Scientist: The target is a DUF7793 domain-containing protein from Flavobacteriaceae, possibly just one domain of it. Its site spans helices, strands and loops, and the binder is a nanobody.

Target sequence: MTSEKDIIQFDRAKLWTENGILFCQIRNTNVNLNLEIETLDNYINAVVKLCNGKPMPFLIDLRSSQGTILNPAAKLLAGNNDLKKLRLSEAFIINSIKMKLLINSYKRIFEPVTPFQIFDNLKDGLEYCIKIKNDYYDGER

Starting nanobody: QVQLQESGGGLVQAGGSLRLSCAASGSFFSNRGKTWYRQAPGKQREWVATMLTSGEPYYASSVEGRFTLSRDNAKNTVYLQMNSLKPEDTAVYYCNLFRNRVDYWGQGTQVTVSS

How do they meet?

Colleague: Numbering sequentially along each chain, the binder's CDRs gather around target Glu18, Asn19 and Lys54, while its framework lies along the helical stretch from target Lys123 to Asn134. These structures and all the outcomes are computed predictions, unverified by measurement.

Scientist: Binder Arg32 in CDR1 grazes target Ser3 and Asp6, and Arg99 in CDR3 hydrogen-bonds to Ser3. Does R32N+R99Y strengthen the predicted hold on the target?

Colleague: Yes, predicted binding strengthens, and this becomes the running best. Asn32 has no stable contact, while Tyr99 rests against target Met1. Pairing a ring with methionine may help, but either mutation could be responsible.

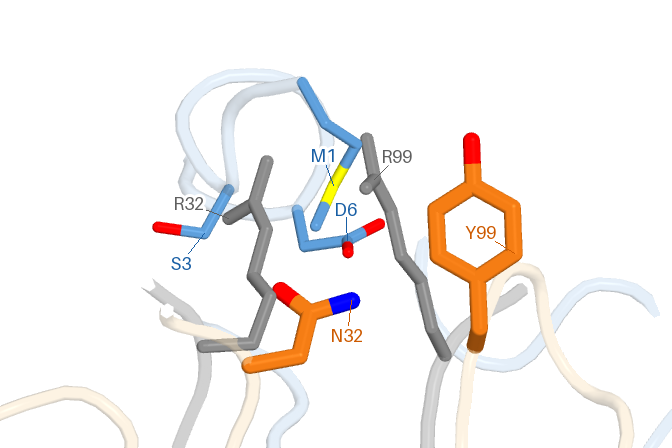
R32N+R99Y near target Met1, Ser3 and Asp6, with old side chains gray, new ones orange and target residues blue. In every panel, a dashed line is a polar contact in that particular model; some don't hold up in repeat predictions, and the text doesn't count them.

Scientist: In CDR1, Phe28 has no lasting target contact, and Thr35 hydrogen-bonds to target Asn19. Assuming F28V+T35L were built, would it beat the running best?

Colleague: Probably not; it is predicted to fall short. Val28 stays unengaged, and Leu35 lies against target Asn19 and Ile130. A nonpolar side chain may suit that asparagine less well than a hydroxyl.

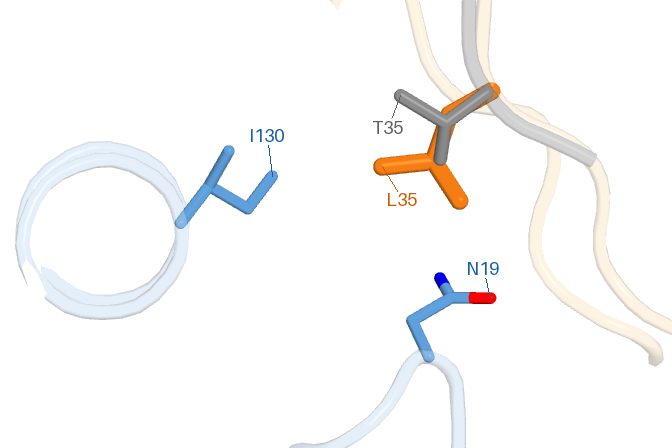
T35L with target Asn19 and Ile130.

Scientist: Arg101 in CDR3 forms a salt bridge with target Asp6, hydrogen-bonds to the target's Leu50 backbone and leans on its Asn52 and Lys54. Is F28R+R101Q predicted to bind less well than the running best?

Colleague: No, comparable binding is predicted, so the running best stays. Arg28 finds no steady partner. Gln101 keeps the hydrogen bond and the Lys54 contact, suggesting the salt bridge is dispensable.

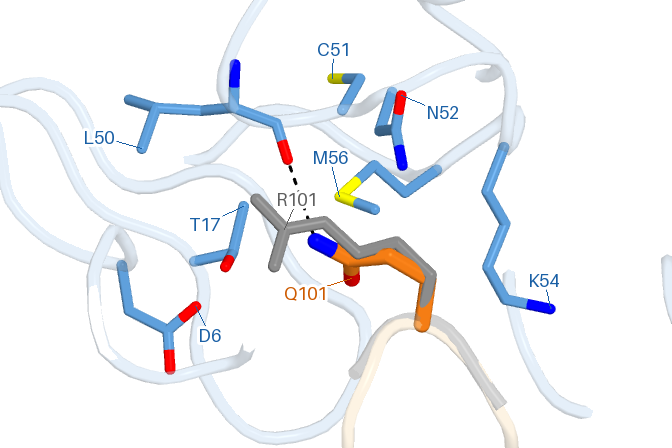
R101Q with target Asp6, Leu50, Asn52 and Lys54.

Scientist: Asp103 in CDR3 pairs with target Lys133. Would T35D+D103W, which also replaces the threonine bonded to target Asn19, change predicted binding?

Colleague: Yes, it is predicted to bind far more weakly, with no reliable docking. Losing the salt bridge to a bulky ring could be costly, as could burying a charge at binder position 35.

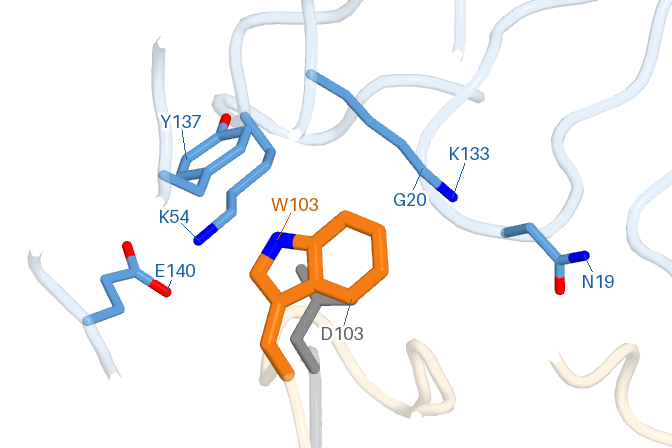
D103W with target Asn19, Lys54 and Lys133.

Scientist: Phe29 in CDR1 touches target Met1, and Leu52 in CDR2 sits against target Glu18. Does F29Y+L52I tighten the modelled hold?

Colleague: No, predicted binding gets much weaker, and the binder's placement is uncertain. Isoleucine branches nearer the backbone and may fit poorly, though the tyrosine's added hydroxyl could also be responsible.

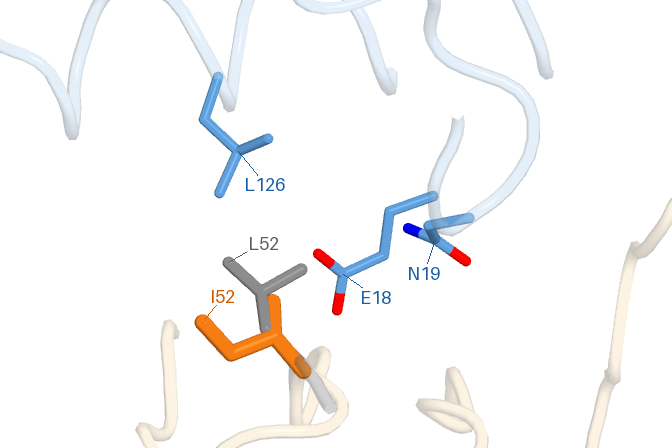
L52I laid onto the earlier design's pose, with target Glu18, Asn19 and Leu126.

Scientist: Tyr58 in CDR2 covers target Lys123 and Leu126. If F28E+Y58L were built, changing the unengaged Phe28 too, would it outdo the running best?

Colleague: Probably not; it is predicted to fall far short, without a dependable pose. A flat ring may cover those target side chains better than leucine can, although the new CDR1 charge complicates that reading.

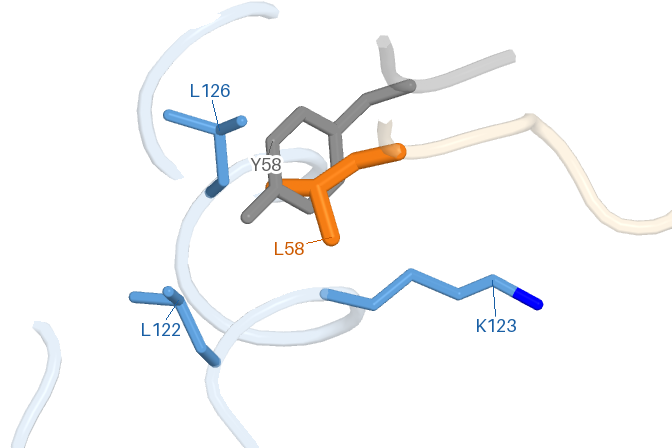
Y58L with target Leu122, Lys123 and Leu126.

Scientist: F28W+F29L changes both CDR1 phenylalanines, of which only Phe29 touches target Met1. Would it be expected to bind less well?

Colleague: Yes, weaker binding is predicted. Leu29 loses Met1, and Trp28 only brushes it. The bond from binder Thr35 to target Asn19 also disappears, so the loop may sit differently.

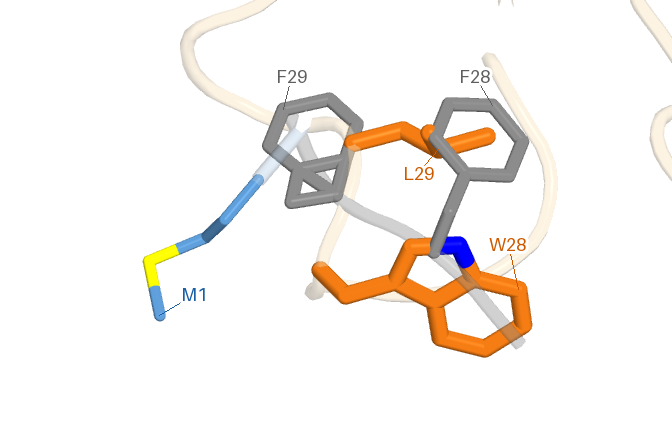
F28W+F29L with target Met1.

Scientist: Would F28L+L52F, replacing the free Phe28 and the leucine against target Glu18, make any difference?

Colleague: Yes, modelled binding is far weaker, and no convincing arrangement emerges. A rigid ring at binder position 52 may crowd the target, though that mutation isn't isolated.

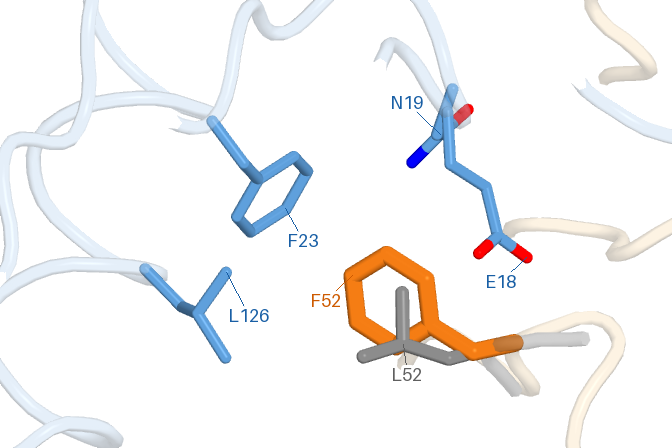
L52F with target Glu18, Asn19, Phe23 and Leu126.

Scientist: Phe98 in CDR3 lies over target Asn19, Gly20 and Lys54, and Phe29 meets target Met1. Does F29T+F98H strengthen the predicted hold?

Colleague: No, predicted binding drops sharply, leaving no trustworthy pose. Both replacements are smaller and more polar, so both may give up useful packing.

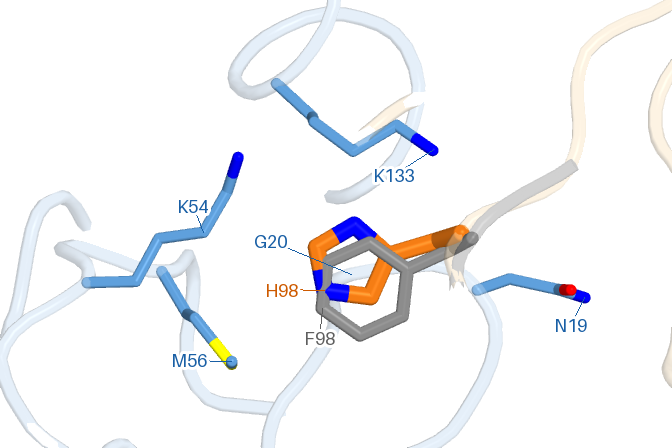
F98H with target Asn19, Gly20 and Lys54.

Scientist: Thr53 in CDR2 hydrogen-bonds to target Glu18 through its side chain and backbone, while Thr35 bonds to target Asn19. Would T35V+T53I beat the running best?

Colleague: Probably not; it is expected to bind less well. Both new residues touch the same partners, and the backbone bond survives, but both hydroxyls are gone. Nonpolar groups probably suit this polar patch poorly.

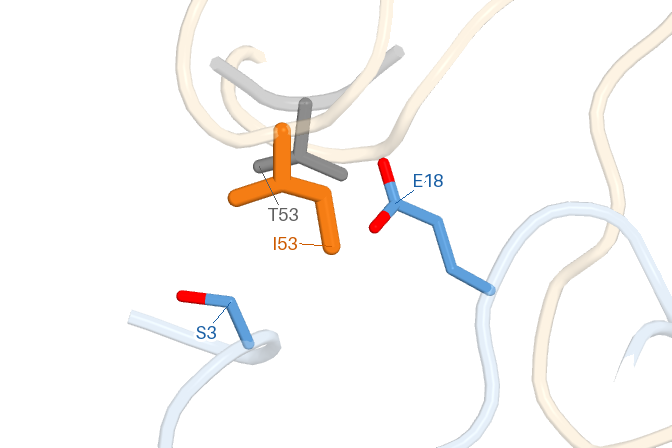
T53I with target Ser3 and Glu18.

Scientist: Beside that doubly bonded Thr53, binder Ser54 just skims target Glu18. Would T53G+S54N be expected to bind less well?

Colleague: No, similar binding is expected, and the running best is unchanged. Gly53 keeps the backbone bond, and Asn54 remains peripheral. The hydroxyl at position 53 therefore seems optional.

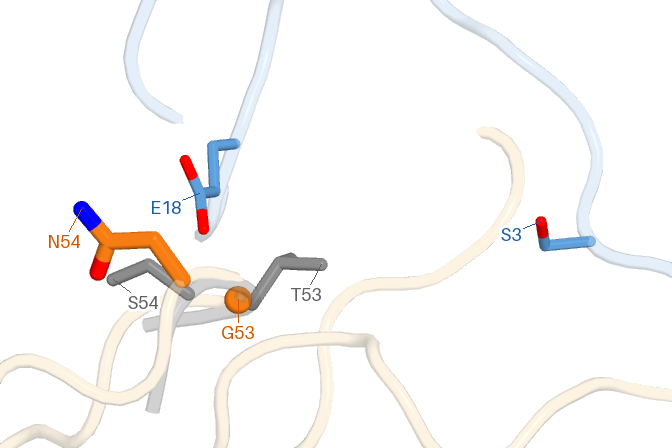
T53G+S54N with target Ser3 and Glu18.

Scientist: F28I+R101G replaces the unengaged Phe28 and the arginine reaching target Asp6, Leu50, Asn52 and Lys54. Is it predicted to bind any differently?

Colleague: Yes, far more weakly in the prediction, with no settled placement. Since glutamine is tolerated at position 101, lost packing or a floppier CDR3 seems likelier than lost charge. Ile28 may contribute too.

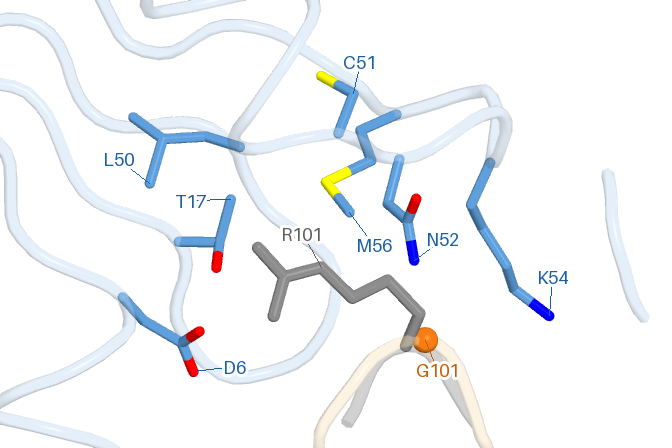
R101G with target Asp6, Leu50, Asn52 and Lys54.

Scientist: Does T53H+F98H improve the modelled hold, replacing the threonine at target Glu18 and the ring over target Asn19, Gly20 and Lys54?

Colleague: No, computed binding is much weaker, and the docking is unreliable. Both mutants containing His98 fare badly, which casts suspicion on it, although His53 might also crowd Glu18.

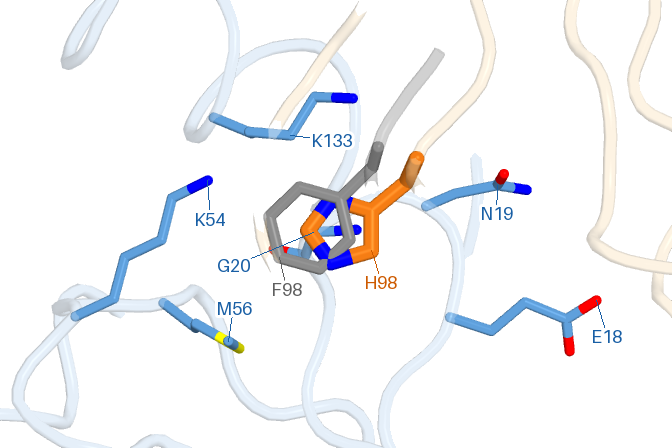
F98H with target Glu18, Asn19, Gly20 and Lys54.

Scientist: Binder Phe29 contacts target Met1, and binder Ser54 hardly reaches target Glu18. Assuming F29Y+S54Y were built, would it come out ahead?

Colleague: Probably not; it is predicted to trail badly, with no clear pose. Tyr29 appears in two such mutants, but a bulky Tyr54 could also interfere. The contacts don't settle it.

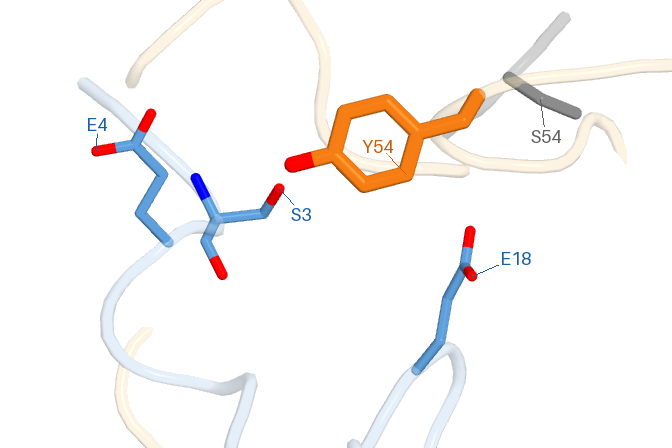
S54Y laid onto the earlier design's pose, with target Ser3, Glu4 and Glu18.

Scientist: Tyr59 in CDR2 lightly touches target Lys123, and Asp103 bridges to target Lys133. Is Y59F+D103E predicted to bind less well than the running best?

Colleague: Yes, much weaker binding is predicted. Phe59 still grazes Lys123, but Glu103 loses the salt bridge despite keeping the charge. Binder Arg45 and Arg101 also lose hydrogen bonds, so the longer acid may disturb the fit.

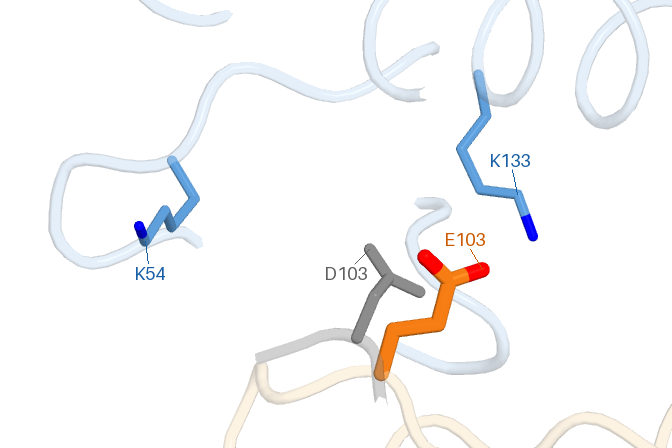
D103E with target Lys54 and Lys133.

Scientist: Would L52M+F98W alter predicted binding? Those are the binder's leucine against target Glu18 and its ring over target Asn19, Gly20 and Lys54.

Colleague: Yes, it is predicted to bind more strongly and becomes the running best. Met52 stays against Glu18, while Trp98 spreads across target Glu18, Asn19, Gly20 and Met56. A broader ring and a flexible, unbranched methionine may together fit better, even though binder Thr35 loses its hydrogen bond.

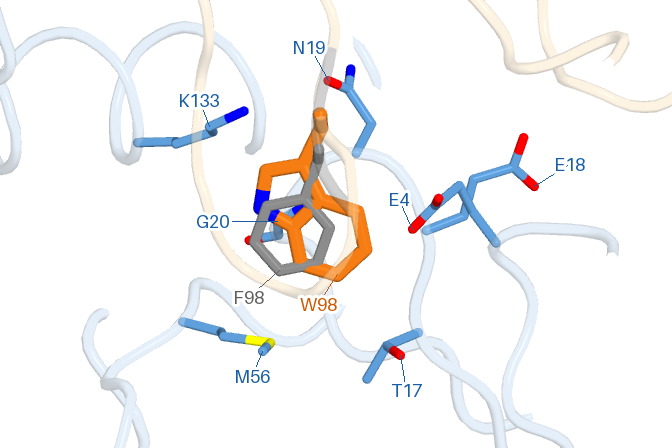
F98W with target Glu18, Asn19, Gly20 and Met56.

Scientist: In CDR2, Thr50 brushes target Asn19 and Ile130, and Tyr59 now makes a backbone hydrogen bond to target Lys123. Does T50L+Y59V strengthen the predicted hold?

Colleague: Yes, predicted binding strengthens, making this the running best. Binder Leu50 lightly touches target Asn19, Leu126 and Ile130, while Val59 only grazes Lys123. Binder Met52 gains target Phe23, and framework Tyr37 and Ser61 bond to target Asn134 and Glu127, although Arg45 lets go of Asn134. The benefit may come from resettling against this partly hydrophobic face.

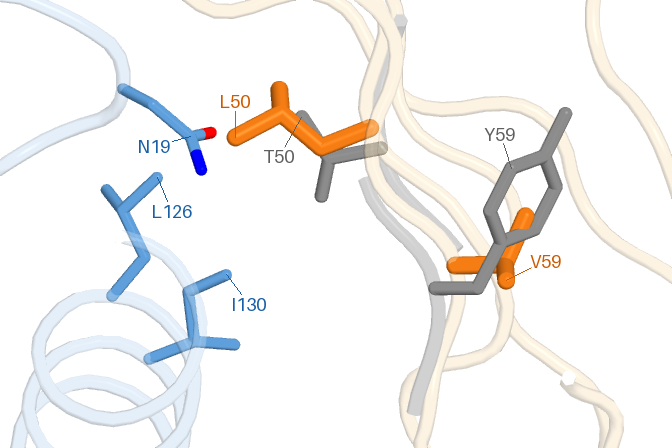
T50L+Y59V with target Asn19, Leu126 and Ile130.

Scientist: Binder Trp98 now covers target Thr17 through Gly20 and Met56, and Arg101 still reaches target Asp6, Leu50, Asn52 and Lys54. Would W98A+R101S beat the running best?

Colleague: Probably not; it is predicted to fall short, and the binder shifts. Ala98 touches only target Asn19. Ser101 bonds to the target's Leu50 and Cys51 backbone and touches Lys54, but loses Asp6. Reduced packing probably explains the decline.

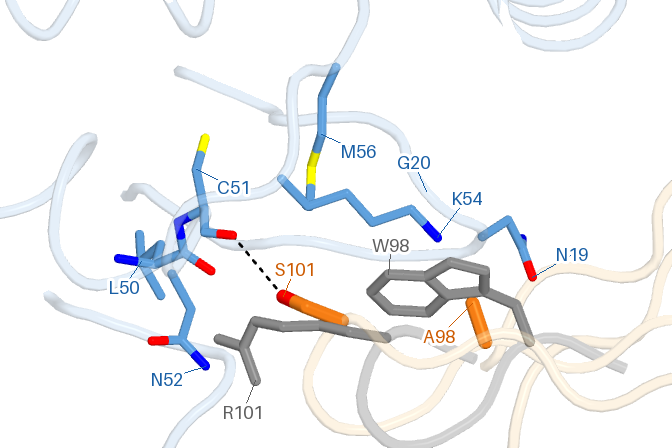
W98A+R101S with target Asn19, Leu50, Cys51, Lys54 and Met56.

Scientist: Which design is best overall?

Colleague: The one carrying R32N+R99Y, L52M+F98W and T50L+Y59V. It is predicted to bind far better than the start, with a confidently modelled interface.

Final nanobody: QVQLQESGGGLVQAGGSLRLSCAASGSFFSNNGKTWYRQAPGKQREWVALMMTSGEPYVASSVEGRFTLSRDNAKNTVYLQMNSLKPEDTAVYYCNLWYNRVDYWGQGTQVTVSS

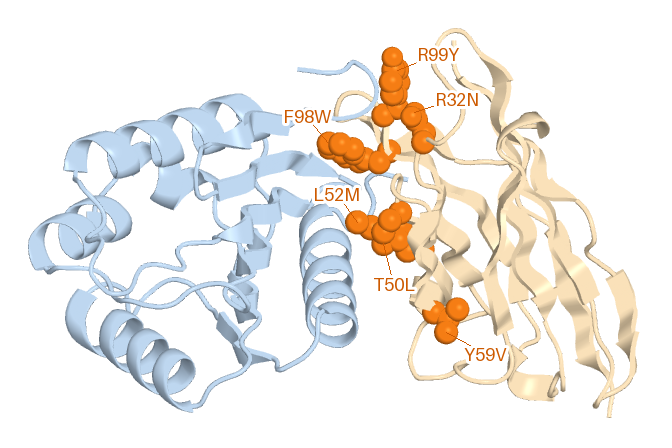
The whole final complex, with the target pale blue, the binder pale orange and side chains differing from the start as orange spheres.

Scientist: What does this target want from a binder?

Colleague: The predictions favor a broad aromatic at binder position 98 over target Thr17 through Gly20, and a flexible hydrophobic residue at 52 against target Glu18 and Phe23. They favor threonine at 35 near target Asn19, a backbone bond from 53 to Glu18, and a long polar side chain at 101. Along the helical face, they favor leucine at 50 with valine at 59, and keeping Tyr58, supported by framework Tyr37, Trp47, Ser61 and Glu64.

Because the mutations come in pairs, individual effects remain uncertain. Still, the predictions argue against replacing binder Phe29 or Asp103, and against isoleucine or phenylalanine at 52, bulky residues at 53, histidine or alanine at 98, and glycine at 101.